The chemical problem at this site on the DUF4263 domain-containing protein from Rhizobium was a surface of mixed character. A target helix presented methionine and leucine side chains among arginines, a lysine and glutamates, so a binder had to cover nonpolar patches while accommodating charges of both signs.

The target sequence was: MERHVRTMLKLREIDRNFKRRSFNDGVYSATFPFVELANDKPVKILKPIYLGQDDPSRILDHGNKWLFTVNRLKQLLPRDIVFAVEGPTGQSSRRRAFQEAIDQFRASDIQVVDATREHELLEAVRS

The starting design, a 65-residue minibinder, was: SLEEEIDRVAAELEAEFGVSLEASKMLFRIAQEAMAREHDAPPAEISRKAQAQLRKLLRENGDNN

All structures here were modeled, and every effect on binding is an estimate that no experiment has tested. The binder began with its second and third helices against the target's N-terminal helix, and with its second helix also reaching target residues T116 to L121.

The first candidate combined the binder substitutions V19Y, A31V, L57F and N64D, and predicted affinity decreased sharply. Originally, V19 lay against target H4, A31 against L11, L57 across T7, K10 and L11, and loop residue N64 beside E2. The larger side chains may have crowded the interface, but no reliable pose emerged to show this.

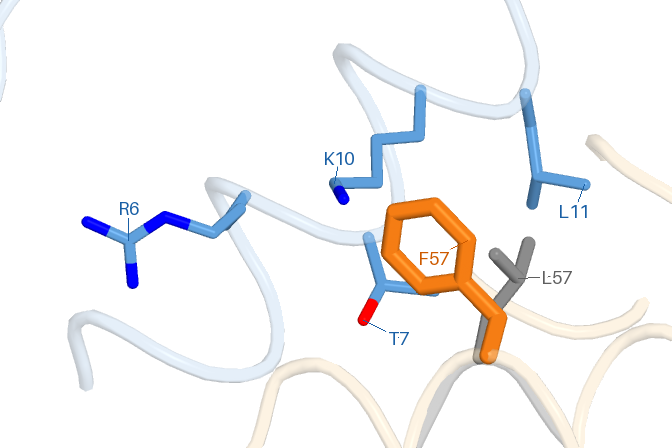
L57F overlaid on the earlier pose near target R6, T7, K10 and L11, with the old side chain gray, the new one orange and target residues blue. Throughout, dashed lines are the polar contacts of just the one model drawn; the text follows the consensus of the predictions, so the two can differ.

L54V and N61F, both in helix 3, increased predicted affinity and gave a new running best. F61 gave up the asparagine's hydrogen bond to target T7 but packed against R6, T7 and K10, plausibly because a ring suits the aliphatic stems of arginine and lysine. V54 lost the leucine's marginal contacts, and its share in the gain was not isolated.

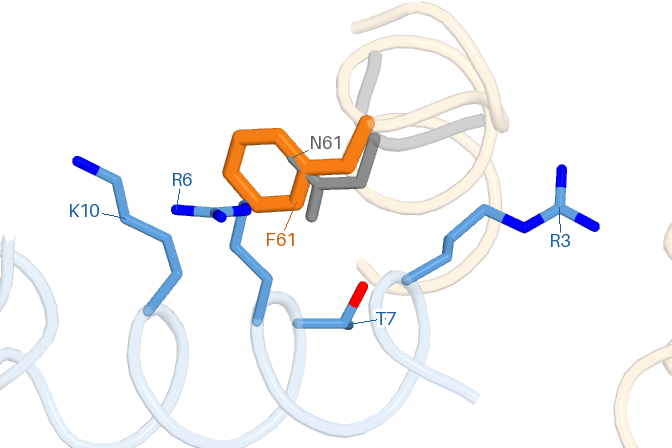
N61F beside target R3, R6, T7 and K10.

With E22A, A23E, I30F and L58Y, predicted affinity fell steeply. Binder E22 had touched target T116, A23 had faced H4, I30 had nestled among M8, L11, R12 and E118, and L58 had covered R3 and T7. Added bulk or charge might have fitted poorly there, though the candidate could not be placed with confidence.

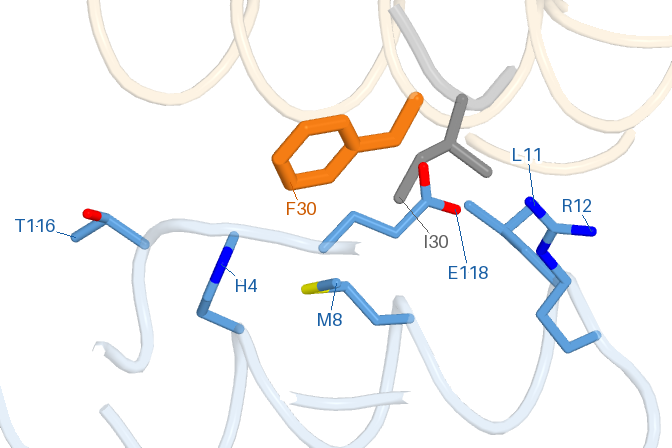
I30F among target H4, M8, L11, R12 and E118.

A large decrease in predicted affinity followed M26E, I30R, F61D and D63E. Binder M26 had spanned target M8, T116 to E118 and L121, whereas D63 only grazed R3. The new pose was uncertain, but placing charges at the packing positions 26, 30 and 61 probably sacrificed hydrophobic burial.

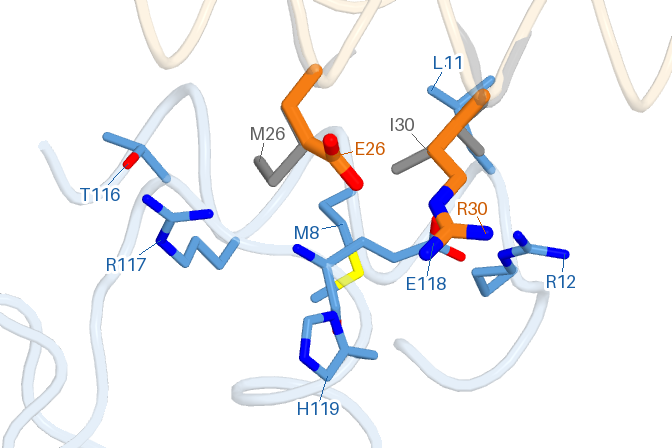
M26E and I30R overlaid on the earlier pose near target M8, L11, R12 and E118.

The next candidate carried I6V, G62Q, N64D and N65D; predicted affinity increased, and it became the running best. The binder's previously unengaged tail now formed salt bridges, from D64 to target R6 and from D65 to R3. D65 also hydrogen-bonded to the backbone of M1, E2 and R3, where the exposed amides of a helix start typically welcome a carboxylate. This probably outweighed D64's proximity to acidic E2, while V6 stayed off the interface and Q62 only brushed R3.

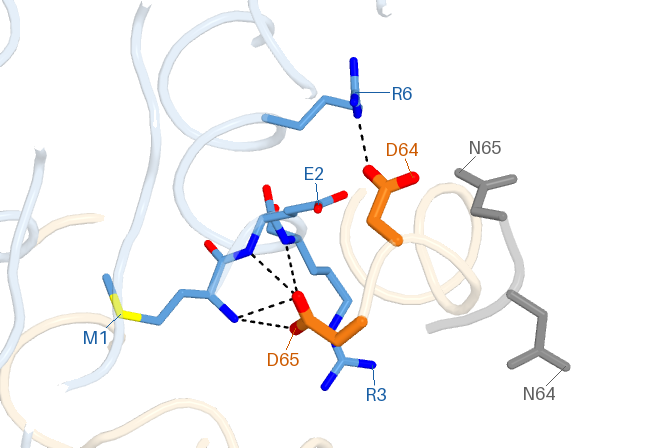
N64D and N65D beside target M1, E2, R3 and R6, with the old binder overlaid on the new pose.

Predicted affinity decreased with A31S and D64A. Binder S31 still touched target L11, but A64 lost the R6 salt bridge, and D65 lost its hydrogen bonds to M1 and E2. The two aspartates therefore seemed to support each other.

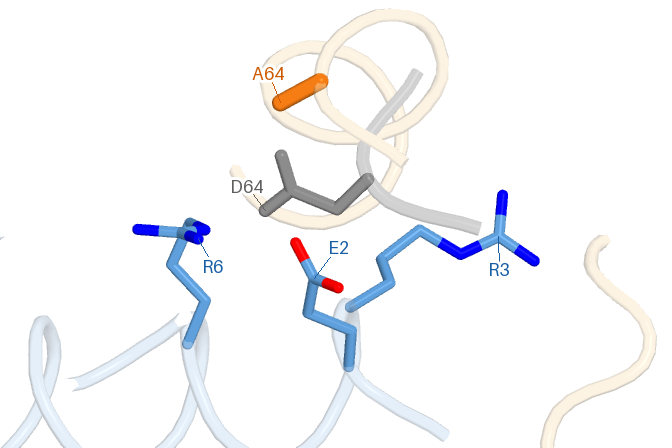
D64A near target E2, R3 and R6.

L57M with D65P lowered predicted affinity greatly. Binder M57 kept the leucine's partners, but proline, lacking a carboxylate, made no lasting target contact, and D64 let go of R6 as well. Release of the tail was the likelier cause.

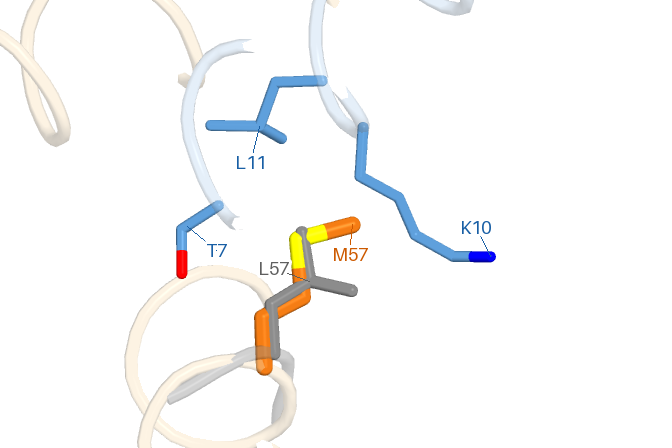
L57M against target T7, K10 and L11.

E33D and L58M left predicted affinity essentially unchanged, and neither was kept. The shorter D33 in helix 2 preserved the salt bridge to target R12 while avoiding E118, and M58 touched T7 as well as R3. Both positions apparently tolerated conservative changes.

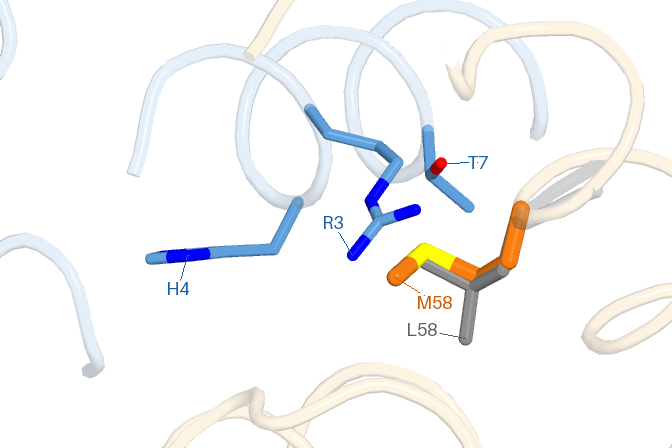
L58M beside target R3, H4 and T7.

For L27M and D65A, the decrease in predicted affinity was large. In helix 2, M27 retained target H4 and T7 but lost M8, while A65 surrendered the R3 salt bridge and the backbone hydrogen bonds. Either loss could have mattered, although the second echoed D65P.

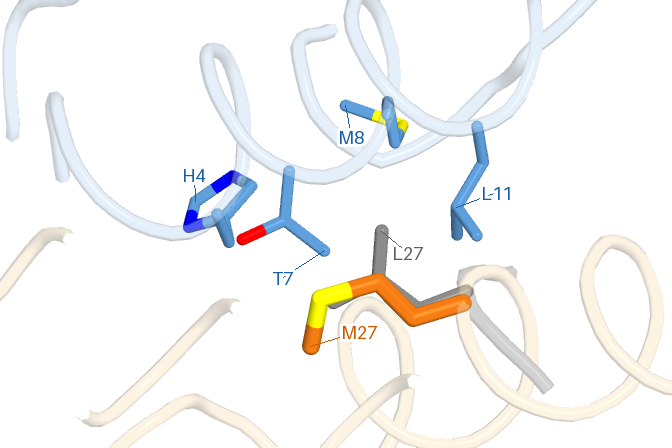
L27M near target H4, T7, M8 and L11.

Pairing S20A with L57F decreased predicted affinity drastically. Alanine could not supply the hydrogen bond from binder loop residue S20 to target E86, and phenylalanine may have been too bulky beside T7, K10 and L11. Both candidates carrying L57F lacked a credible pose, but neither tested it alone.

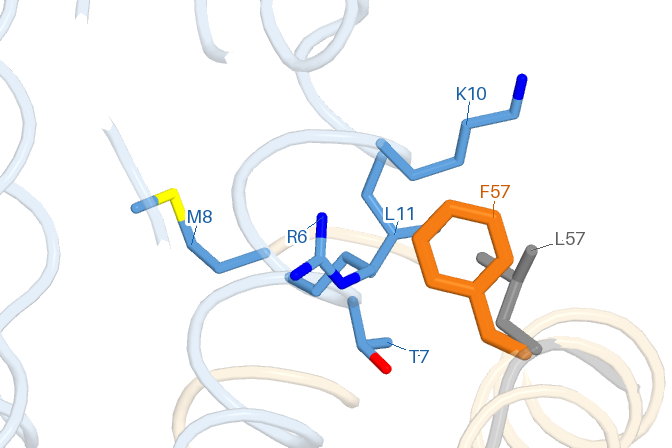
L57F overlaid on the earlier pose near target R6, T7, M8, K10 and L11.

F17E, V54Q, F61L and D65N together brought a steep drop in predicted affinity. Binder F17 had made a backbone hydrogen bond to target R3, and V54 had skimmed L11. Losing the ring at 61 and the charge at 65 could have weakened the hold around R3, though there was no dependable pose to check.

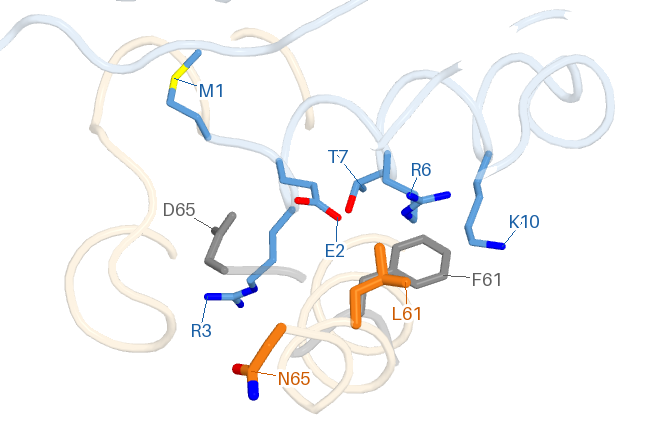
F61L and D65N near target M1, E2, R3, R6, T7 and K10.

Q32L and A34I, in helix 2, raised predicted affinity and were carried into the running best. Binder I34 reached target L11, which the alanine had not, while A31 lost that contact. A larger branched side chain plausibly covered the leucine better; L32 stayed clear of the target, although an indirect contribution remained possible.

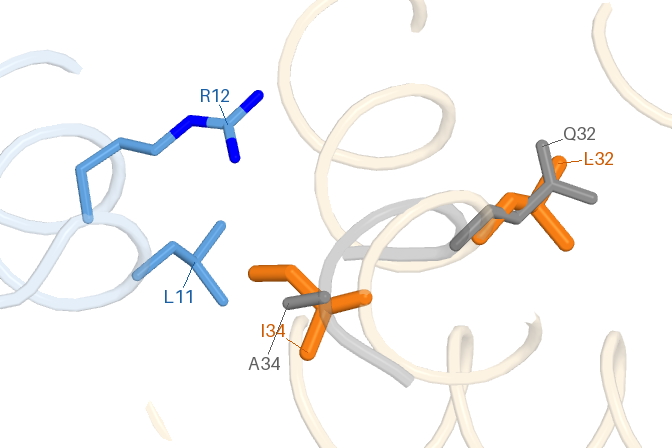
A34I and Q32L with target L11 and R12.

Predicted affinity dropped substantially with E33R and D64E. Binder R33 gained a salt bridge to target E118 but now faced R12, its position's former partner, with a like charge. E64 kept its negative charge yet disengaged from the target, so both changes were suspect.

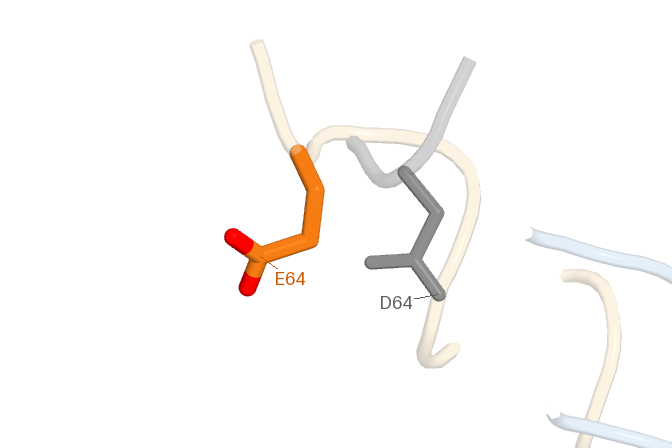
D64E, with the old binder overlaid on the new pose and no target residue close enough to draw.

Combining L57A with D64E also caused a large decrease in predicted affinity. Binder A57 only grazed target T7, abandoning K10 and L11. This time E64 kept the R6 salt bridge, though not the R3 contact. Binder Q53 reached L11 and E60 paired with K10, apparently without making up for the lost packing.

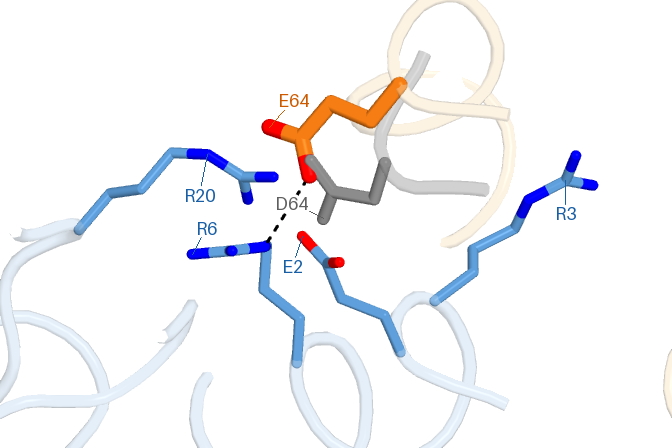
D64E with target E2, R3, R6 and R20.

L57P and F61H decreased predicted affinity. Binder P57 retained only target T7, H61 kept only R6 and K10, and L58 and D64 also shed contacts. Proline may have distorted helix 3, and histidine offered a smaller, more polar ring.

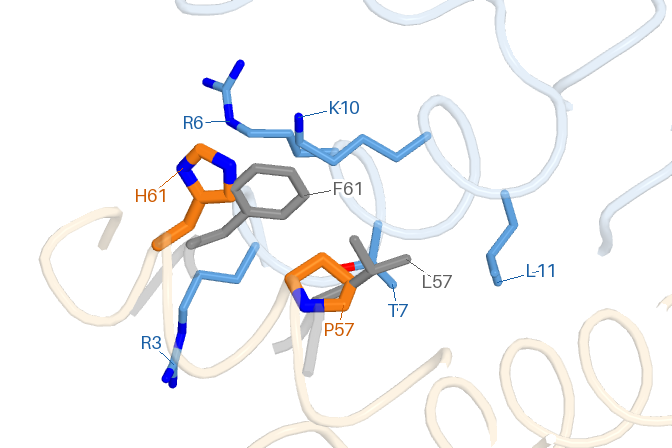
F61H and L57P near target R3, R6, T7, K10 and L11.

With F17E and A23H, predicted affinity decreased sharply. Binder E17 added a salt bridge to target R3, and H23 kept H4, reached A115 and T116, and hydrogen-bonded to E86. L58 gained a backbone hydrogen bond to R3, while L27 lost H4 and F61 lost R3. These contacts did not readily explain so large a decline.

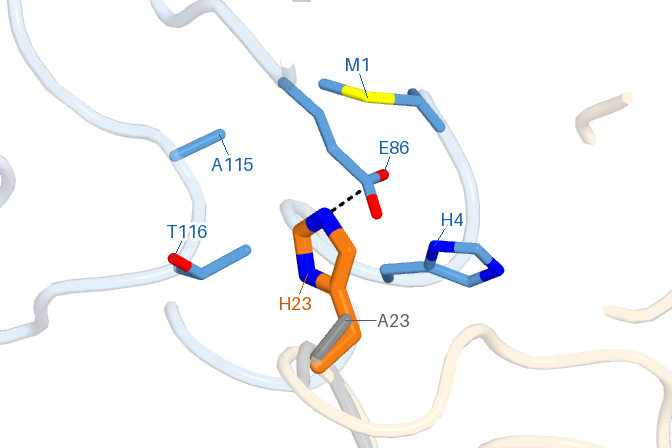
A23H among target M1, H4, E86, A115 and T116.

The best design overall carried I6V, Q32L, A34I, L54V, N61F, G62Q, N64D and N65D, with a confidently modeled interface and predicted affinity far above the start.

Its sequence was: SLEEEVDRVAAELEAEFGVSLEASKMLFRIALEIMAREHDAPPAEISRKAQAQVRKLLREFQDDD

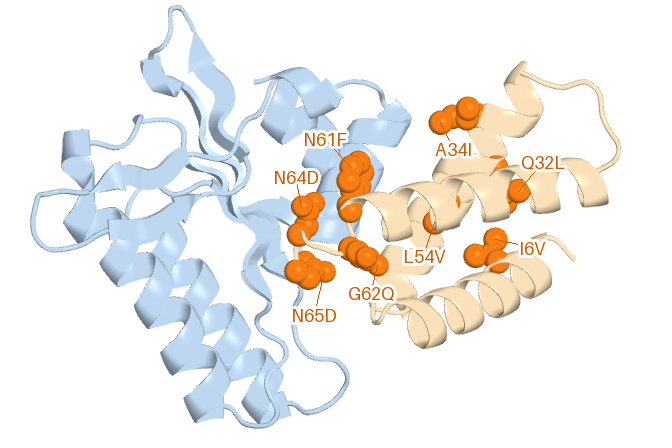
The final complex, with the target pale blue, the binder pale orange and the changed side chains as orange spheres.

The predictions favored a nonpolar binder face bordered by well-placed acids. Binder M26, L27, I30 and I34 covered the patch around target M8 and L11, while L57, L58 and an aromatic F61 lay along the stretch from R3 to L11. Aspartates at binder positions 64 and 65 met target R6, R3 and the start of the helix, either acid at 33 paired with R12, and S20 hydrogen-bonded to E86. Because substitutions always came in groups, individual preferences remained inferences. With that caveat, the models argued against charging the hydrophobic face, putting phenylalanine, alanine or proline at 57, enlarging A23, reversing the charge at 33, or replacing either tail aspartate.